The target is 8-oxo-dGTP diphosphatase.

Target sequence: MKKQINVVGAAFVENGKILATKRNDDRVLGTLWEFPGGKIEPHETPEQALQRELTEEFNDEIIVGPRVTETSSHEYDFGVVNLTVYYAKFLTHHFDLVAHSKVEWLNQDELGQLSWAEADQKAVKIVSKADLTQVKFNESN

Starting minibinder: MTPAERRELMRRIRELVLRAFEKASEELRRELRAQYHFVSRYGEELLEDFYAYLKRLYEELSQ

This is the structural model for those sequences.
Amino acid sequence: MKKQINVVGAAFVENGKILATKRNDDRVLGTLWEFPGGKIEPHETPEQALQRELTEEFNDEIIVGPRVTETSSHEYDFGVVNLTVYYAKFLTHHFDLVAHSKVEWLNQDELGQLSWAEADQKAVKIVSKADLTQVKFNESN
Amino acid sequence: MTPAERRELMRRIRELVLRAFEKASEELRRELRAQYHFVSRYGEELLEDFYAYLKRLYEELSQ
């Protein structure tokens, strides 16, 4: 029975653009684009995992919005990744990059031009075609 | 496994991926890149399974 890796990601939305990130650029093997996020730890909800991972990565508070997709699975010979993506916003819009992360804010029609991690590709297609004006966040004044 | 053991296993994994790369078709190279990135990003629990898979794959490529 293959091991299951449960992961959450965030499609950050600002000014009609979506944040794409890459990590750990390998000079020989290259790297792939992904929605920022991380593994869900035991006893965490997906939203708790997003808050934990992304507050640390961006040094900002985030607002988690609606889910982009049902959980999608990608099967490898040696394991399965289960990814759930949520829309998100930065609370203060004054985030810092962690030194080893690379980010791009992209128009929706630019997303499909990048080489995305296999698990992220379903969410990319949905986000690329979404009406972002209909994505609602609960914000405090 | 300890952080040192994890780093050493990752080093061996990367070395074996690169050896398989030398013998692989372009399609397999693309697959190996994707697999390597997934395991590197999320796959601590998968390291030994991936290494075993790579050893079998490399044996097949070397025949």
């Amino acid at each position: 029975m293959k091991k299951q890796i449960n992961v959450v990601g965030a499609a950050f939305v600002e000014n009609g653009k979506i944040l794409a990130t890459k990590r750990n650029d390998d000079r020989v093997l290259g790297t792939l684009w992904e929605f920022p996020g991380g593994k869900i730890e035991p006893h965490e909800t997906p939203e708790q995992a997003l808050q934990r991972e992304l507050t640390e990565e961006f040094n900002d508070e985030i607002i988690v919005g609606p889910r982009v997709t049902e959980t999608s699975s990608h099967e490898y010979d040696f394991g399965v990744v289960n990814l759930t993506v949520y829309y998100a916003k930065f609370l203060t819009h004054h985030f810092d990059l962690v030194a080893h992360s690379k980010v791009e804010w992209l128009n929706q029609d630019e997303l499909g031009q990048l080489s995305w991690a296999e698990a992220d590709q379903k969410a990319v297609k949905i986000v690329s075609k979404a009406d972002l004006t209909q994505v609602k966040f609960n914000e405090s004044n | 496994m300890t952080p040192a053991e994890r780093r050493e296993l990752m080093r061996r994994i990367r070395e074996l991926v690169l050896r398989a790369f030398e013998k692989a078709s372009e399609e397999l190279r693309r697959e190996l890149r994707a697999q390597y990135h997934f395991v590197s990003r999320y796959g601590e629990e998968l390291l030994e399974d991936f290494y075993a898979y790579l050893k079998r794959l490399y044996e097949e490529l070397s025949q």

All structures and binding outcomes here are predictions drawn from modelled interfaces, not measurements.

Trial 1 makes F50M in the binder's third helix, and predicted affinity is far lower. Methionine still reaches target F78, but a flexible chain probably supports that ring less well than another ring does. Binder A34 and Q35 also lose touch with target E118 and Y76, respectively. The starting design remains the template on which mutations are made.

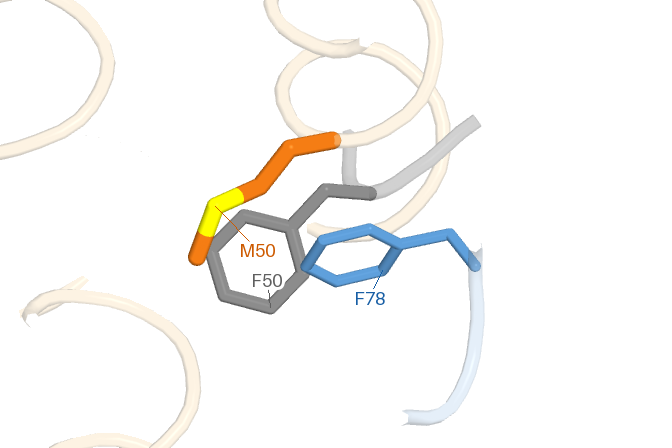
F50M beside target F78, with the old side chain in gray, the new one in orange and the target in blue. Throughout, dashed lines are the polar contacts of just the one model drawn; some don't hold up in repeat predictions, and the text doesn't count them.

Trial 2 combines D49N and F50W, which together are expected to hurt. Tryptophan keeps an aromatic contact with target F78, while neutral asparagine gives up the salt bridge to target K3. The lost charge pair is a plausible cause, though the larger ring could also contribute.

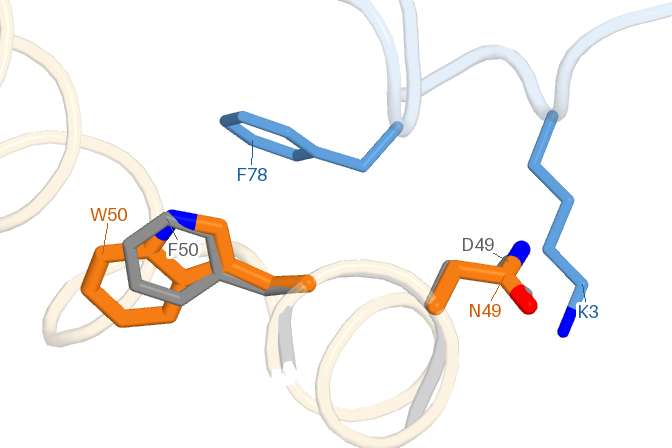
D49N and F50W with target K3 and F78.

Trial 3 introduces F21E, A34S, V39Y and F50Y, and scores about level with the template. Binder S34 hydrogen-bonds to target Y76, and Y39 to the backbone of target D77 and F78. Meanwhile, binder E21 only grazes target L29, and Y50 only grazes target F78. New polar bonds may be offsetting lost hydrophobic contact.

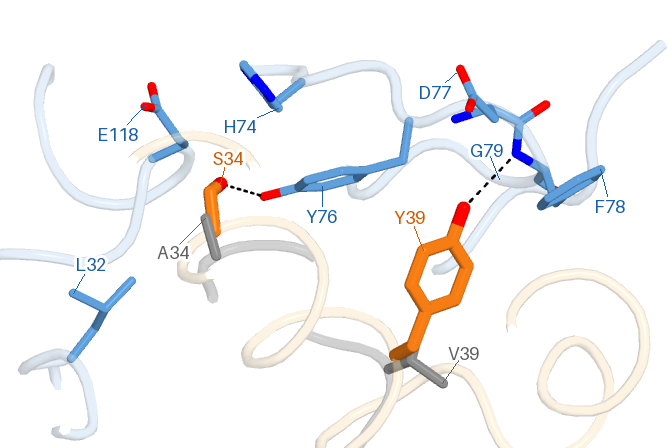
A34S and V39Y among target Y76, D77, F78 and E118.

Trial 4 pairs E31Q with A34Q in the second helix, and the modelled interface improves. Where alanine touched only target E118, glutamine also reaches L32 and A117 and hydrogen-bonds to the backbone of W116 and E118. Binder position 31 has no lasting contact in either form, so the longer side chain at 34 is the likelier cause, though it is not tested alone. Both mutations enter the template.

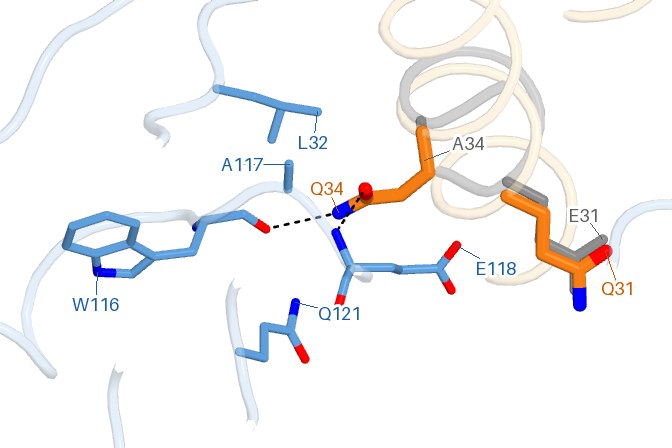
A34Q and E31Q, with target L32, W116, A117 and E118.

Trial 5 makes F21I and E45R, leaving predicted affinity essentially unchanged. Binder I21 loses target V28 and scarcely reaches L29. Binder R45 gives up the salt bridge to target K39 and the contact with I5, but keeps the main-chain hydrogen bond to K3 and adds a bond to the Q4 backbone. That exchange may explain why the charge reversal is tolerated. The template stays.

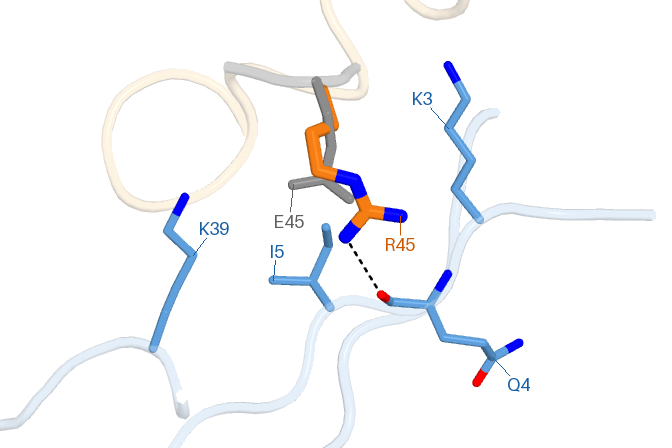
E45R near target K3, Q4, I5 and K39.

Trial 6 brings in V17A, F21W, Y36P and Y42Q, and is expected to be a far weaker binder. The model cannot place it reliably, so its contacts are unknown. The mutations alter residues that surround target L29 and remove a ring that lay against target V7 and K39. Proline may also disrupt the second helix.

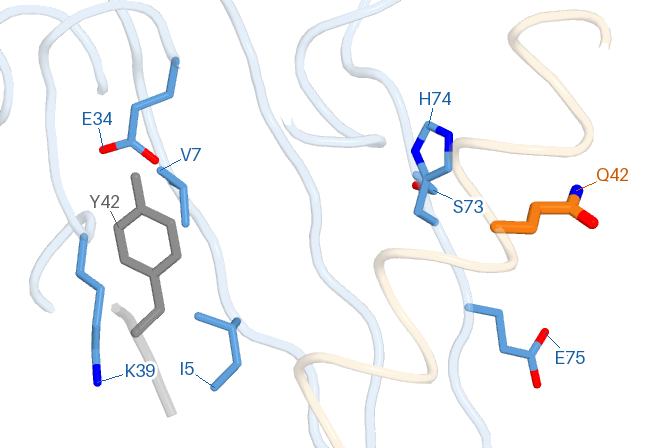
Y42Q near target I5, V7 and K39, with the variant laid onto the template's pose.

Trial 7 applies F21Y, R33N, E45R and F50R, and scores far below the template, again without a trustworthy binding mode. Binder F21 and R33 had flanked target L29, and F50 had met target F78. Since E45R was tolerated in trial 5, suspicion falls more on the others, particularly the charge replacing the ring at 50.

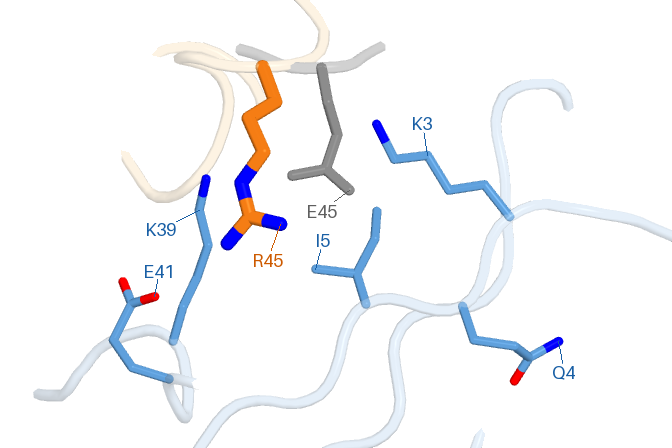
E45R with target K3, Q4, I5, K39 and E41.

Trial 8 makes L18Q, R41K, D49N and Y53R, and the modelled interface deteriorates. Binder K41 retains the salt bridge to target E34, but loses the bond to the G37 backbone and sits near the like-charged R23. Binder N49 again releases target K3. Binder Q18 trades contact with target L29 for a hydrogen bond to D26, and R53 gains a salt bridge to target D77, but these additions evidently do not compensate.

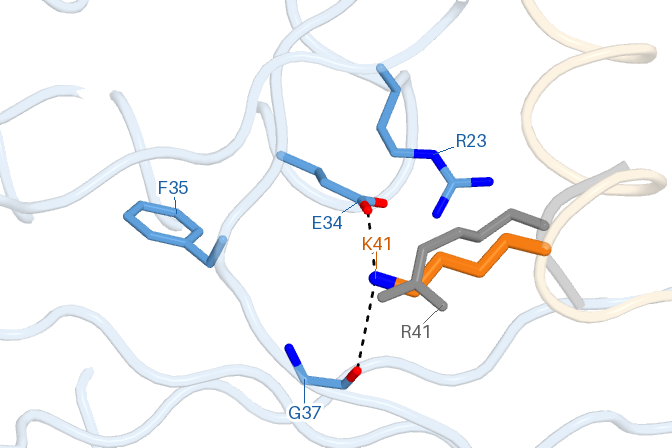
R41K among target R23, E34, F35 and G37.

With R14Y, V17L, L18F and D49V, trial 9 has lower predicted affinity. The larger first-helix residues still touch the target loop carrying D26, V28 and L29, but the salt bridge from binder 14 to D26 becomes a hydrogen bond. Binder V49 rests against target F78 instead of pairing with K3. Extra hydrophobic bulk seems a poor exchange for these charge pairs.

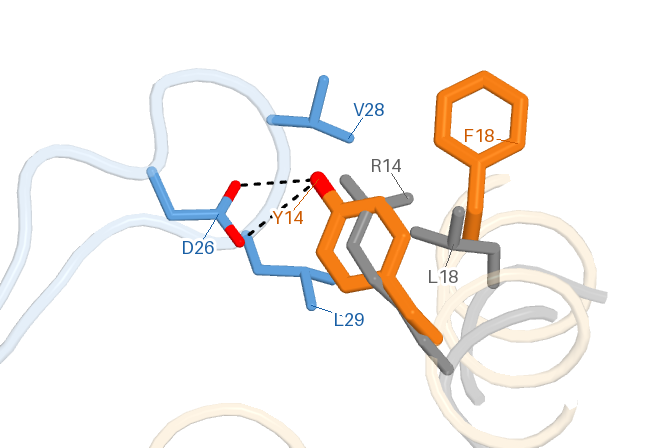
R14Y and L18F against target D26, V28 and L29.

Trial 10 tests Q34M alone and scores about the same as the template. Methionine keeps contact with target A117 and E118, while losing L32 and the backbone hydrogen bonds. Those bonds therefore appear dispensable when an uncharged side chain of similar length fills the space. Glutamine is retained.

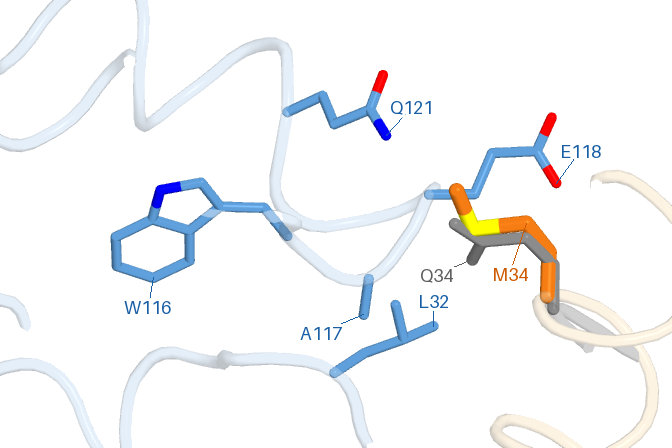
Q34M beside target L32, W116, A117 and E118.

Trial 11 combines R14E, Y42R, E45A and L46A, and is expected to be a weaker binder. Binder R42 forms salt bridges with target E34 and D120, but positions 14 and 45 lose theirs to target D26 and K39. Binder A46 is too short to do more than brush target K3, I5 and F78. Together, these losses probably outweigh the arginine's gains.

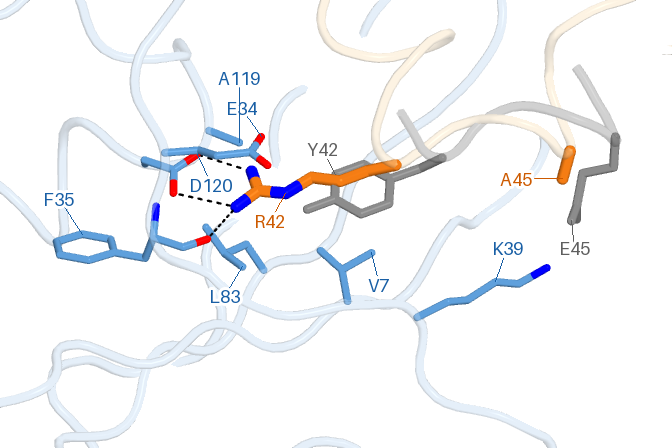
Y42R and E45A with target V7, E34, K39 and D120.

Trial 12 makes Q34K, and predicted affinity is much lower. Lysine forms a salt bridge with target E118, yet loses L32, A117 and the backbone hydrogen bonds, while binder H37 loses its bond to target E34. Methionine also lacked the backbone bonds, so the likelier problem is a charge that is costly to bury and draws the side chain away from A117.

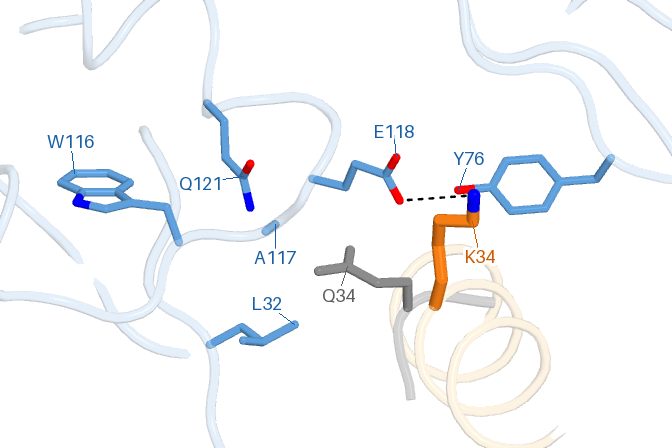
Q34K near target L32, W116, A117 and E118.

Trial 13 makes F38I in the second helix and scores above the template. Phenylalanine touched target I5, Y76, F78 and V81, whereas isoleucine keeps only Y76, so its own contacts do not explain the gain. The smaller residue may let its neighbours settle differently: binder Y42 now reaches target V81, and R41 adds a salt bridge to target D120 and shifts its backbone partner from G37 to F35. F38I joins the template.

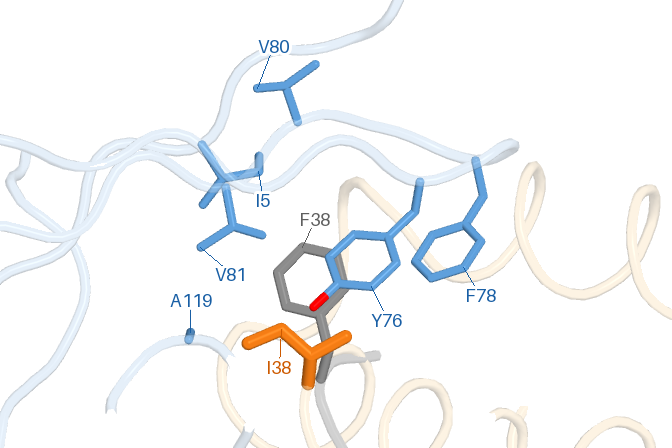
F38I among target I5, Y76, F78 and V81.

Trial 14 introduces L18E, Q34H, Y42T and E45D, a set that is expected to help. Binder H34 preserves most of glutamine's contacts, including the bond to the target E118 backbone. The smaller T42 meets target I5 instead of V7 and V81, and D45 lies against target K39 while keeping their salt bridge. Binder E18 keeps target V28 but loses L29, and S40 gains a hydrogen bond to target R23. Shorter residues at 42 and 45 may allow a closer fit, but no mutation can be credited alone. All four are carried forward.

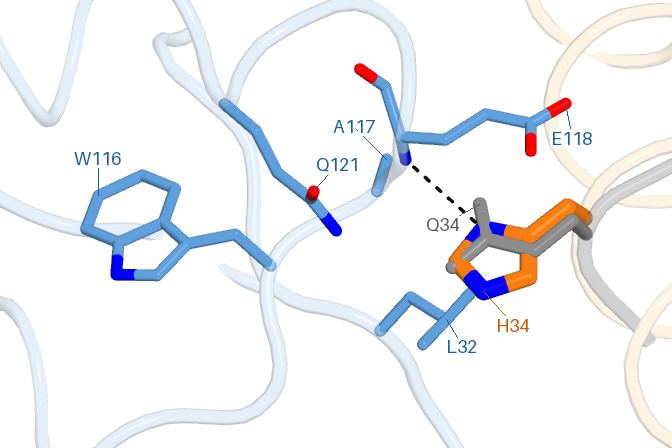
Q34H with target L32, W116, A117 and E118.

Trial 15 tests H37K, and the modelled interface deteriorates. Lysine turns the hydrogen bond with target E34 into a salt bridge and bonds to the L32 backbone, but loses A117. Binder S40 also lets go of target R23. Histidine's compact ring probably fits better here, without bringing a full positive charge near R23.

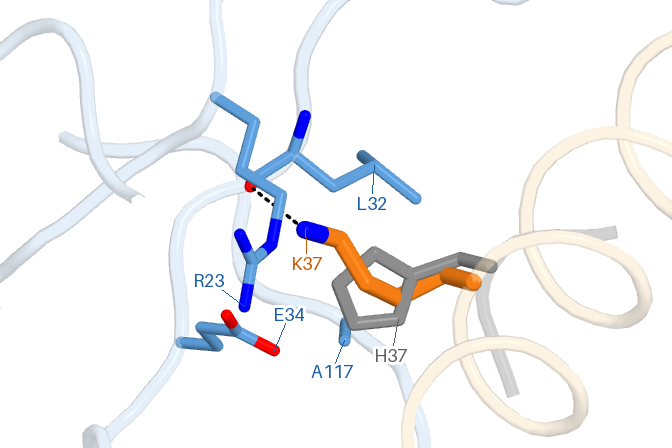
H37K among target R23, L32, E34 and A117.

Trial 16 pairs H34Q with S40K, and predicted affinity holds steady. Glutamine reproduces histidine's contacts, while binder K40 loses the hydrogen bond to target R23 and finds no lasting partner. This suggests that neither the histidine nor that bond is central to the gain in trial 14. The template is unchanged.

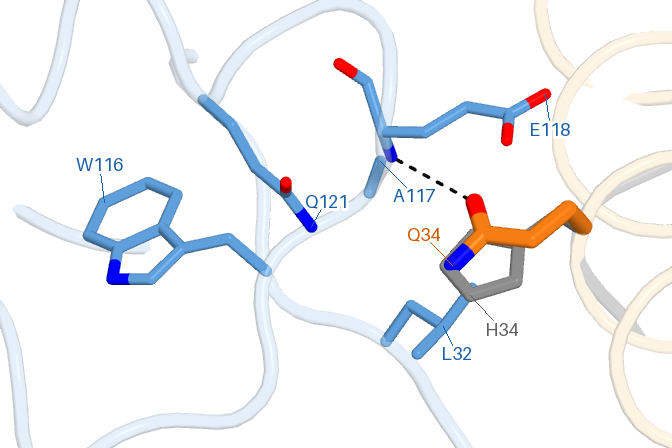
H34Q beside target L32, W116, A117 and E118.

Trial 17 combines Q35R and F50Y, and scores far below the template. Binder R35 keeps target F78 but loses Y76, and Y50 makes no lasting contact. Binder F21 and R33 also loosen their hold on target L29. F50Y appeared in trial 3 without a net cost, so Q35R or the combination may be responsible.

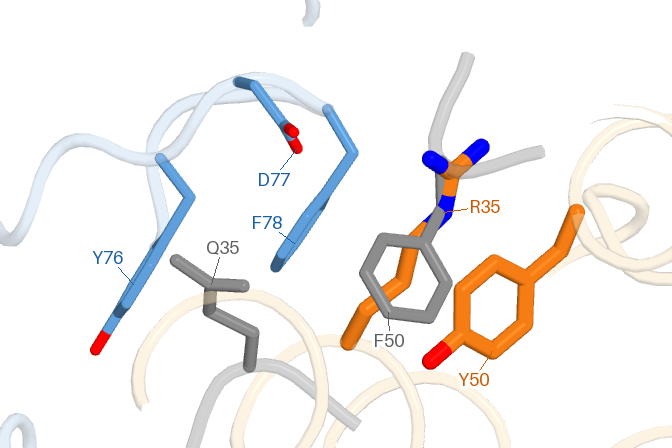
Q35R and F50Y near target Y76, D77 and F78.

The best design comes from trial 14 and carries L18E, E31Q, A34H, F38I, Y42T and E45D relative to the start. Its predicted affinity is far higher than the starting design's, and its interface is modelled with confidence.

Final sequence: MTPAERRELMRRIRELVERAFEKASEELRRQLRHQYHIVSRTGEDLLEDFYAYLKRLYEELSQ

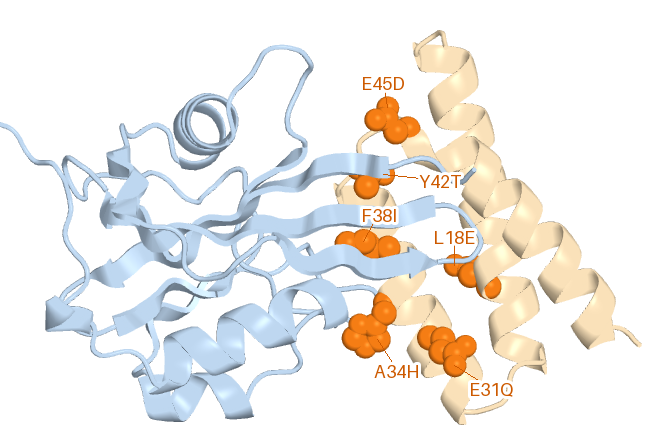
The final complex, with the target in pale blue, the binder in pale orange and side chains that differ from the start as orange spheres.

The predictions favor a binder that encloses two hydrophobic patches. Target Y76 and F78 are covered by binder Q35, I38, V39, L46, F50 and Y53, with phenylalanine preferred over methionine at 50 and isoleucine over phenylalanine at 38. Target L29 is surrounded by binder V17, F21, R33 and Y36, although 21 tolerates some change. Against target L32, A117 and E118, binder position 34 does best with a mid-sized, uncharged residue such as histidine, glutamine or methionine, with histidine beside it at 37.

Among polar contacts, the models favor keeping binder R14 with target D26, R41 with target E34 and D120, and D49 with target K3, though the evidence comes from combined mutations. Threonine at 42 and aspartate at 45 suit the region around target I5 and K39. The clearest things to avoid are loosening the cover over F78 and placing lysine at binder 34 or 37, where a new salt bridge comes with lost close contacts and lower predicted affinity.